# Designing a minibinder against an ascorbate-specific EIIA component

The target is the ascorbate-specific PTS system EIIA component from Atopobium minutum.

Target sequence: MFKELVQADGVVVKEEADDWKEAVRHACAPLVAHGSVPCEYSDEVVKSVEELGPYIFLAPHIAMPHVQLDGKTDLDVAVLKLNHPVVYDDNHEAQLFVAFSARDGQSHIEMIQELATFLIKEKNVDALLKAKCESDIYQYIKTNG

Starting binder sequence: NKKKKLKKKIDELIEEIEKEIERLGDINPNIDGTPFEDVIEFYKNLAEENEDKLEEIIEWLKDLLESLKDLVKKKEKEAKKEIKEEKKKKQ

A model of the two together, with the target as the first chain:
């Protein structure tokens, strides 16, 4: 699922982001461009994190921007890699932002499961963080995803 | 047996988190607890696939539980404050 869904234009490398909100907006931008989510999708993610706290920061270096918008989203995934970390607080930071959207509850769960399997492997996270450009990240995911 | 014990601890933490999500919804039904359920699903899959990382997953679940308890406490305080303000306006 993850390996097959990621598109070349869904992988973005940036030097940095001003804050975690900007990082979320950059991470979700390809999903908007693909027509998979409405244009306010990143605003909804930011609003959810402001309400509920930093649930998207799941493990060291990793955030998974996402929110369920009933009937308004399709199945998609995008990857933002920052060369410098963004810090939410003392316990939550990330350089790798894997944003996703899902069509329904089943595809939502399946995407989470696939991303967890890929992202828990330190080798995969290290490879993505060491990558210099979007093409290297894309090819790594297509080969190892 | 150490791995079995750690998996049992993970299950217990998840149950505690699920109870806190329920409390959050009881306090304010407009709060969507779905994001916390997604995080639980993420950690469940990690634990099933990575038996050498169970201690780390436990620490991440403890962090989530602590954050969620703080959120519930904050929302309870906000709810009490709103009730007081509504009573004053009716007076």
């Amino acid at each position: 699922m993850f390996k097959e869904l990621v598109q070349a234009d869904g992988v973005v490398v940036k030097e940095e982001a001003d804050d975690w909100k900007e990082a979320v907006r950059h991470a979700c931008a390809p999903l908007v461009a693909h027509g998979s989510v409405p244009c306010e999708y990143s605003d909804e993610v930011v609003k959810s994190v402001e309400e509920l706290g930093p649930y998207i920061f799941l493990a060291p270096h990793i955030a998974m921007p996402h929110v369920q918008l009933d009937g308004k989203t399709d199945l998609d995934v995008a990857v933002l890699k920052l060369n410098h970390p963004v810090v939410y607080d003392d316990n939550h930071e990330a350089q790798l932002f894997v944003a996703f959207s899902a069509r329904d509850g089943q595809s939502h769960i399946e995407m989470i499961q696939e991303l967890a399997t890929f992202l828990i492997k330190e080798k995969n996270v290290d490879a993505l963080l060491k990558a210099k450009c979007e093409s290297d990240i894309y090819q790594y995911i297509k080969t190892n995803g | 047996n150490k791995k079995k014990k750690l998996k049992k601890k993970i299950d217990e933490l998840i149950e505690e988190i699920e109870k806190e999500i329920e409390r959050l919804g009881d306090i304010n039904p407009n709060i969507d607890g779905t994001p916390f359920e997604d995080v639980i699903e993420f950690y469940k899959n990690l634990a099933e696939e990575n038996e050498d990382k169970l201690e780390e997953i436990i620490e991440w679940l403890k962090d989530l539980l602590e954050s969620l308890k703080d959120l519930v406490k904050k929302k309870e305080k906000e709810a009490k404050k709103e009730i007081k303000e509504e009573k004053k306006k009716k007076q």

All structures and binding outcomes described here are computed predictions, not measurements.

1. What does S67D, in the binder's third helix, do to the complex? Result: Predicted affinity is about the same, and the starting design remains the running best. The serine has no steady contact with the target, whereas the aspartate forms a hydrogen bond to target H92. Binder D63 loses its own bond to that histidine, so the substitution appears simply to exchange one partner for another.

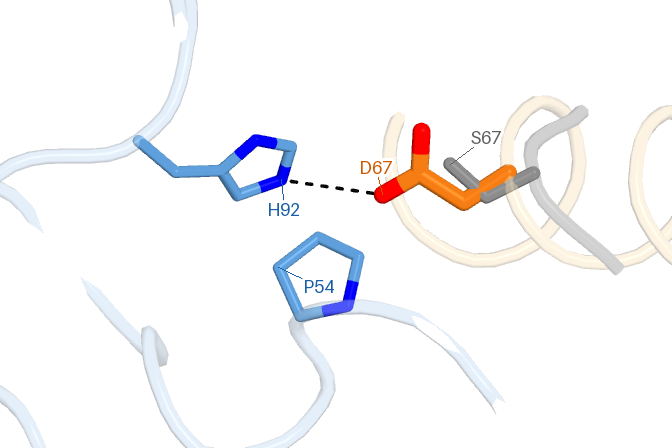
S67D near target P54 and H92, with the old side chain in gray, the new one in orange and target residues in blue. Throughout, dashed lines are the polar contacts of just the one model drawn; the description keeps to bonds found in a majority of the models.

2. How does T34Q, in the binder's second helix, fare? Result: It comes out level in the prediction and is not kept. The threonine rests against target Q68, while the longer glutamine only grazes it. This suggests that the packing there contributes little.

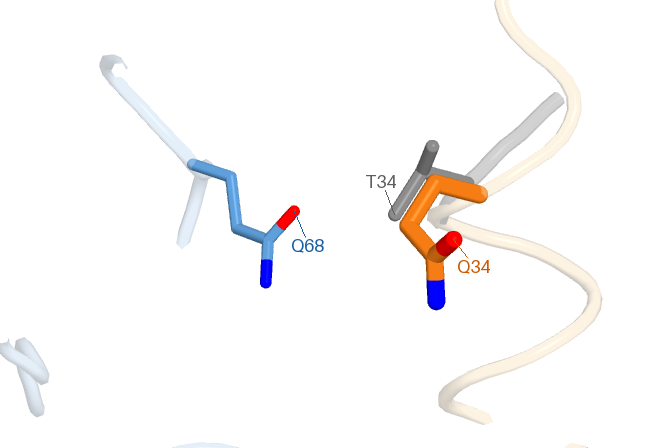
T34Q beside target Q68.

3. What follows from K81A in the binder's third helix? Result: The substitution is computed to be neutral, so the running best stands. It removes a positive charge and most of a side chain, but neither lysine nor alanine steadily touches the target from this position.

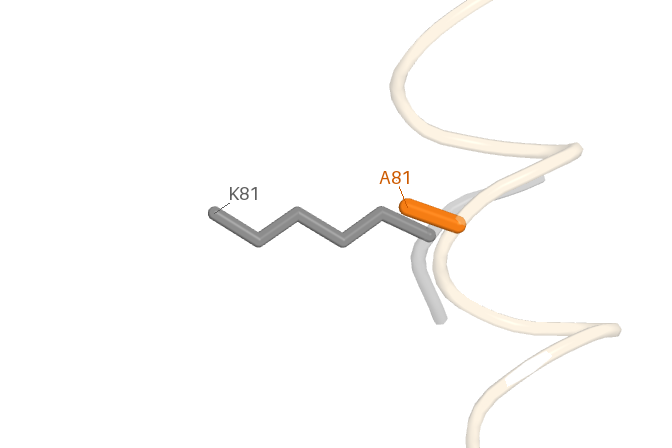
K81A, with no target residue close enough to be drawn.

4. What is the effect of F36R/V39R/E41R in the binder's second helix? Result: The combination is predicted to destabilize the complex greatly and is discarded. In the running best, binder F36 lies against target L52, and binder V39 against target Y55 and L58. Binder E41 touches target I109 and I112 and hydrogen-bonds to Q113. The variant cannot be placed reliably on the target, so its contacts are unknown. Long, charged arginines probably suit this largely hydrophobic surface poorly, though no single substitution can be blamed.

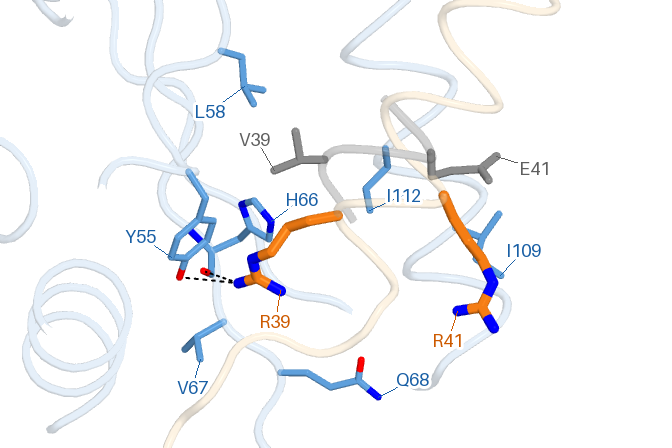
V39R and E41R with target Y55, L58, H66, I109 and I112 among the residues drawn.

5. What happens with K53R, in the loop between the binder's second and third helices? Result: It is expected to enhance affinity and becomes the running best. The lysine touches target I120 and forms a salt bridge with target E122. Arginine keeps both interactions, adds a hydrogen bond to the I120 backbone and also lies against E122. Its broad guanidinium group, rich in hydrogen-bond donors, plausibly engages these neighbors more fully. Elsewhere, binder F42 gains contact with target L119 and binder E49 with target T117, while binder W60 loses touch with target I120.

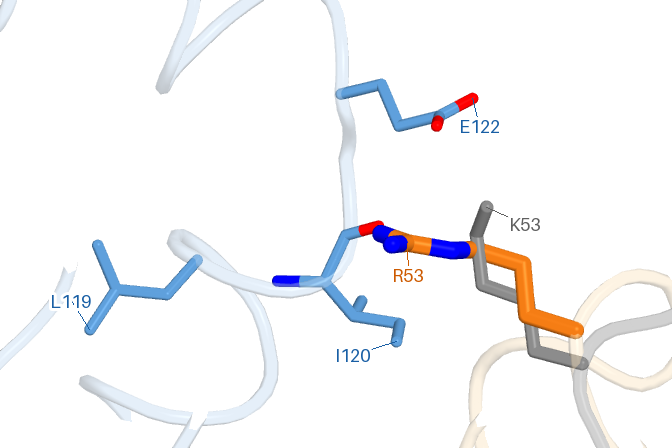
K53R with target L119, I120 and E122.

6. Does N45D, in the binder's second helix, alter the prediction? Result: There is no appreciable predicted change, and asparagine stays. The asparagine contacts target Q113 and A116 and hydrogen-bonds to target T117 and the Q113 backbone. Aspartate, which lacks the amide's donor group, retains only the packing against Q113, and binder E41 also loses its hydrogen bond to that residue. The contacts do not explain why these losses cost so little.

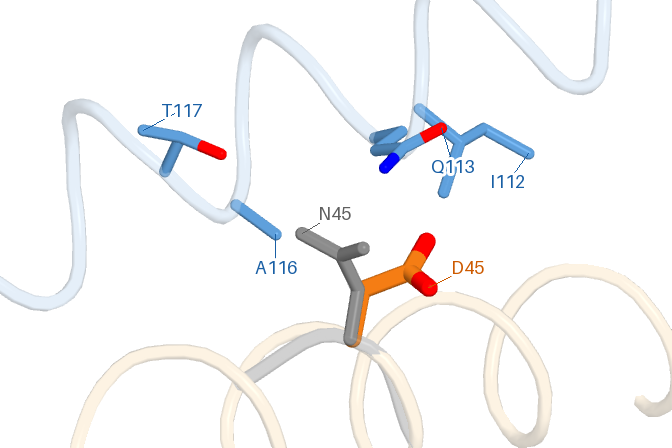
N45D with target I112, Q113, A116 and T117.

7. How does E41F/Y43H/K75A, spanning the binder's second and third helices, compare with the running best? Result: It comes out behind in the prediction and is dropped. Binder F41 touches target I109, I112 and Q113 but cannot make the glutamate's hydrogen bond to Q113. Binder H43 preserves the tyrosine's packing and backbone hydrogen bond with target L58, while K75A removes a salt bridge to target E51. Binder F42 also parts from target L119, and binder N45 from target A116 and the Q113 backbone. The lost polar interactions may matter, but the trial does not separate the causes.

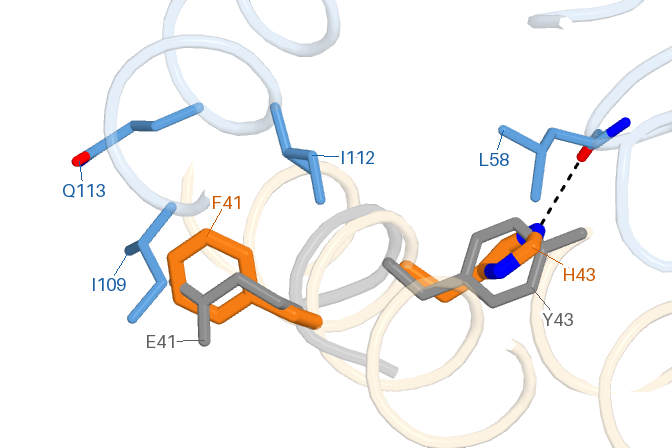
E41F and Y43H with target L58, I109, I112 and Q113.

8. What does N45Q do in the binder's second helix? Result: The substitution is computed to be favorable and joins K53R in the running best. Like asparagine, glutamine sits against target Q113 and A116 and hydrogen-bonds to target T117, but it gives up the bond to the Q113 backbone. No new contact accounts for the gain. The extra methylene may let the amide reach T117 in a more comfortable geometry.

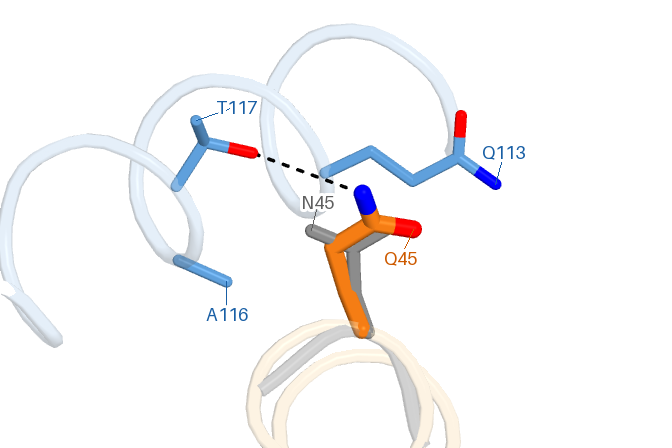
N45Q with target Q113, A116 and T117.

9. What comes of Q45H/E49D/R53W, in the binder's second helix and the following loop? Result: This is a predicted loss, and the running best is unchanged. Binder H45 keeps the glutamine's contacts and restores the bond to the target Q113 backbone. Binder D49 hydrogen-bonds to target T117, which the glutamate only leaned on. Binder W53 still touches target I120 and E122, but lacks the arginine's backbone hydrogen bond and salt bridge. Binder F42 loses target L119, and binder E56 no longer sits near the like charge of target E122. Losing the arginine's polar interactions is a plausible cause, though it is not tested alone.

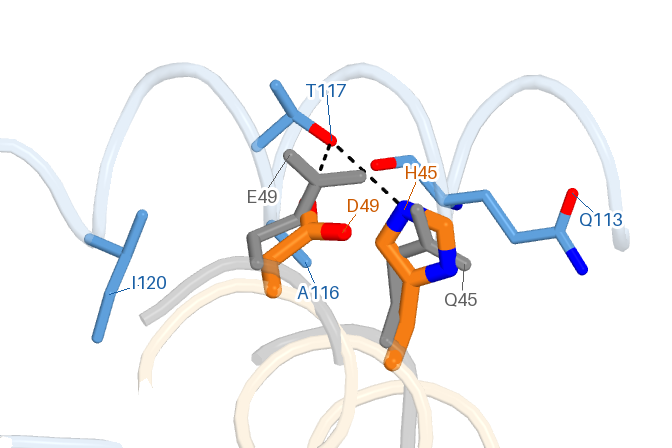
Q45H and E49D with target Q113, A116, T117 and I120.

10. How does the complex respond to F42V/L46F/D63Q, in the binder's second and third helices? Result: The set is predicted to stabilize the complex, and all three substitutions are carried forward. Binder F42 reaches target L58, M64, I112, A116 and L119, of which valine keeps L58 and I112. One helical turn along, binder F46 adds target L119 to the leucine's contacts with A116 and I120. D63Q trades a hydrogen bond to target H92 for a faint contact with target N91. Binder I57 and W60 now meet target I120 and binder N50 bonds to its backbone, although binder R53 loses its salt bridge to target E122. Moving the aromatic bulk may seat the binder better around I120, but the credit belongs to the set.

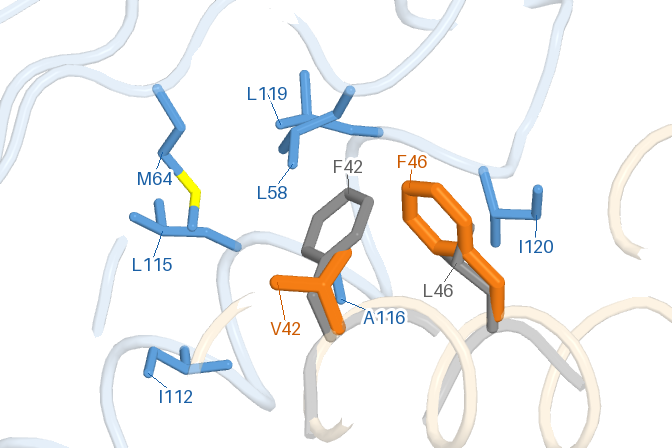
F42V and L46F with target L58, M64, I112, L115, A116, L119 and I120.

11. What is the effect of E82A in the binder's third helix? Result: Affinity is expected to stay much the same, and the substitution is not adopted. Neither side chain holds a steady contact with the target. Binder I57 loses its contact with target I120, which suggests that this particular interaction is dispensable.

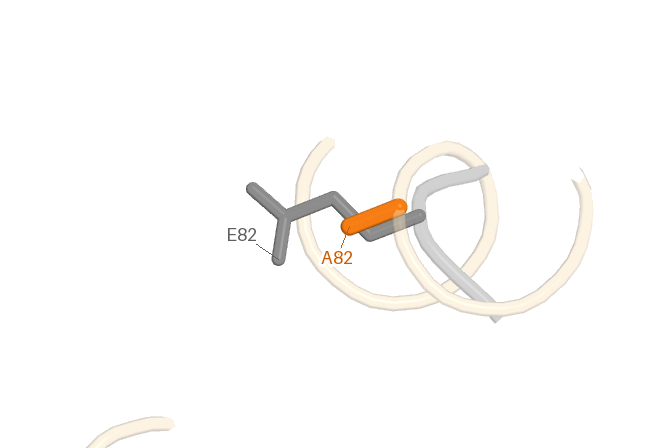
E82A, with no target residue near enough to appear.

12. How does P35L/V39Y/E41Y fare in the binder's second helix? Result: It ties with the running best in the prediction and is set aside. Binder L35 touches target Y55 and H66, where proline touches L52 and Y55. Binder Y39 keeps the valine's contacts with target Y55 and L58, adds I56 and M64, and bonds to the M64 backbone. Binder Y41 lies on target I109, I112 and Q113 without the glutamate's hydrogen bond. Binder T34 and D38 gain bonds to target Q68, but D38 stops packing against target H66 and binder Q45 loses its bond to target T117. The larger side chains seem to fit, with gains and losses perhaps cancelling.

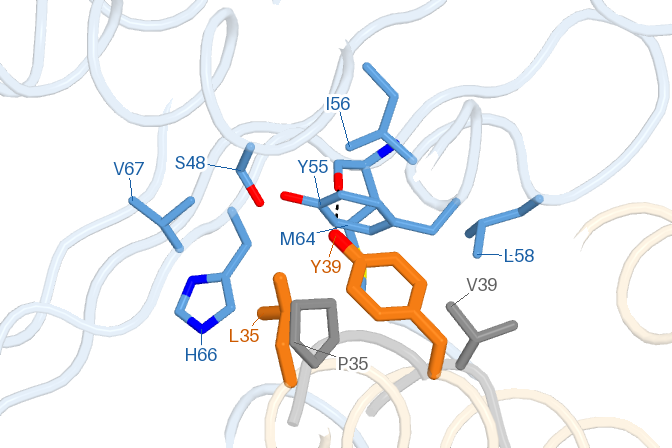
V39Y and P35L with target S48, Y55, I56, L58, M64, H66 and V67.

13. What happens with L64F in the binder's third helix? Result: The computed effect is negligible, so leucine is retained. Neither residue engages the target steadily. Binder F36 picks up a contact with target Y55, with no evident benefit.

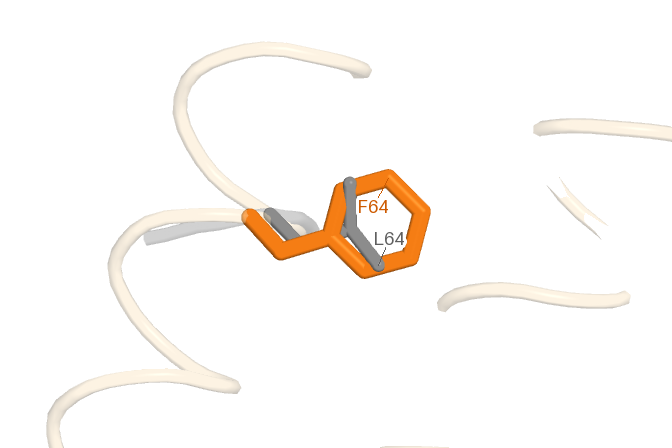
L64F, with no target residue within drawing range.

14. What does F46M do in the binder's second helix? Result: Neither a gain nor a loss is predicted, and phenylalanine stays. Methionine covers the same target residues, A116, L119 and I120, although binder V42 loses contact with target L58. A long, flexible hydrophobic side chain can apparently stand in for the aromatic ring.

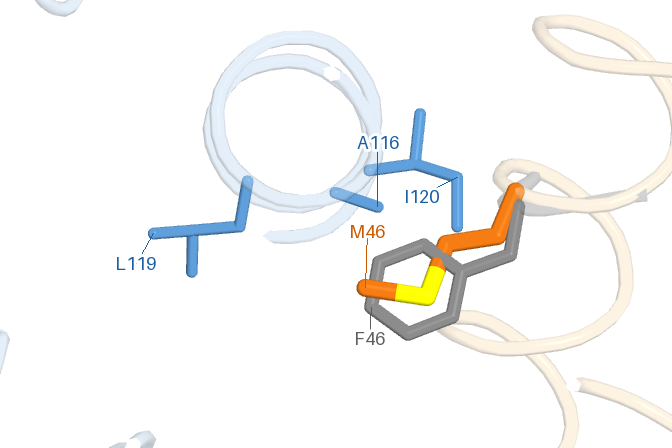
F46M with target A116, L119 and I120.

15. What does F46I do at the same position? Result: It is expected to reduce affinity sharply and is rejected. Isoleucine keeps target I120 but misses A116 and L119. Binder V42 gains target A116, yet binder Q45 loses it, binder E41 loses target I112, and binder N50 no longer bonds to the target I120 backbone. Hydrophobicity alone seems insufficient. Unlike leucine, methionine and phenylalanine, isoleucine branches right next to the backbone, which may keep it from spreading across this patch.

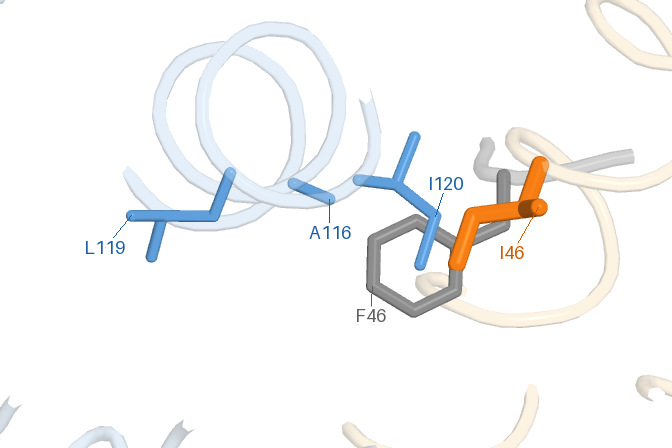
F46I with target A116, L119 and I120.

16. How does D32N, in the loop before the binder's second helix, affect the complex? Result: Predicted stability is essentially unchanged, as is the running best. Aspartate and asparagine each just brush target L52, so the negative charge appears to matter little here.

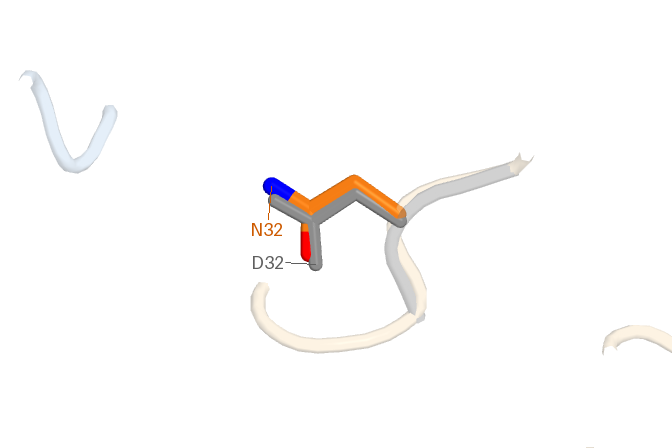
D32N, with no target residue close enough to be shown.

17. What follows from E41V in the binder's second helix? Result: The variant comes out about even in the prediction and is not taken forward. Valine keeps the contact with target I112 but gives up the glutamate's packing against target I109 and its hydrogen bond to target Q113. Those interactions may be worth little, or a nonpolar side chain beside I112 may make up for them.

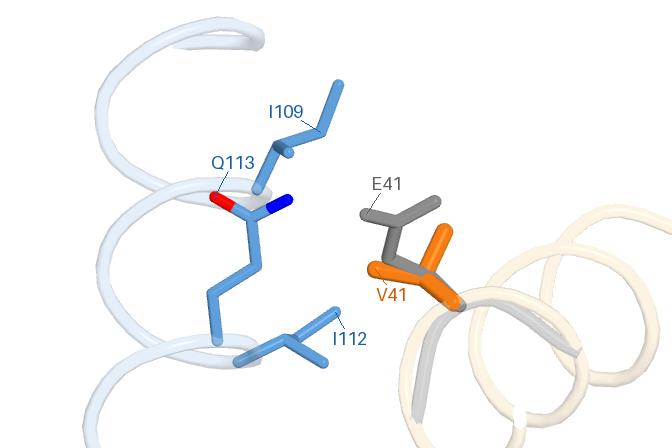
E41V with target I109, I112 and Q113.

18. How does F46R/Q63F/K75L, across the binder's second and third helices, compare? Result: It is computed to be strongly unfavorable, and the running best stands. Before the change, binder F46 covers target A116, L119 and I120, binder Q63 grazes target N91, and binder K75 pairs with target E51. The variant has no dependable bound arrangement from which to read new contacts. Putting a charge on the hydrophobic patch is a likely cause, and removing the salt bridge may add to it, but neither is isolated.

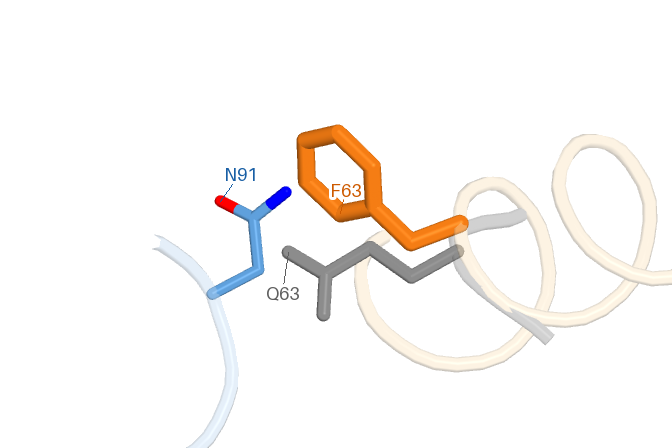
Q63F near target N91, with the variant laid onto the earlier design's pose.

The best design overall comes from trial 10 and carries F42V/N45Q/L46F/K53R/D63Q. It comes out far ahead of the starting design in the prediction, and its interface is modelled with confidence.

Final binder sequence: NKKKKLKKKIDELIEEIEKEIERLGDINPNIDGTPFEDVIEVYKQFAEENEDRLEEIIEWLKQLLESLKDLVKKKEKEAKKEIKEEKKKKQ

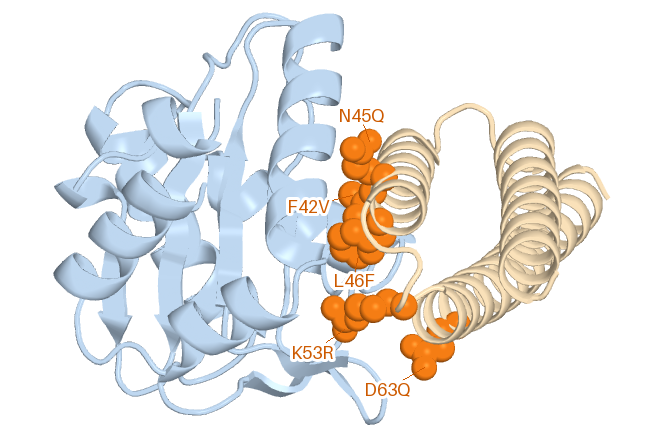
The whole final complex, with the target in pale blue, the binder in pale orange and side chains that differ from the start as orange spheres.

The predictions favor a binder whose second helix lays hydrophobic side chains along the target. Binder position 46 is especially sensitive: phenylalanine or methionine spans target A116, L119 and I120, and a small valine at binder position 42 is compatible with either. Binder P35, F36, V39, Y43 and L71 cover the surface formed by target L52, Y55 and L58, while binder W60 meets target A59, P60 and I120, although none of these binder positions is tested alone.

Around that core, the predictions favor long polar side chains that can donate hydrogen bonds: arginine at binder position 53, reaching the target I120 backbone, and glutamine at binder position 45, reaching target T117. The best design also keeps binder D38 bonded to target H66 and H108, and binder K75 paired with target E51, though their separate worth is unknown. Binder position 41 accepts glutamate or valine, and the substitutions tried at binder positions 32, 34, 64, 67, 81 and 82 make little predicted difference.

The predictions argue most directly against isoleucine at binder position 46. On the less certain evidence of combined substitutions, they also discourage arginine facing the hydrophobic surface at binder positions 36, 39 and 46, tryptophan in place of binder R53, and removal of binder K75.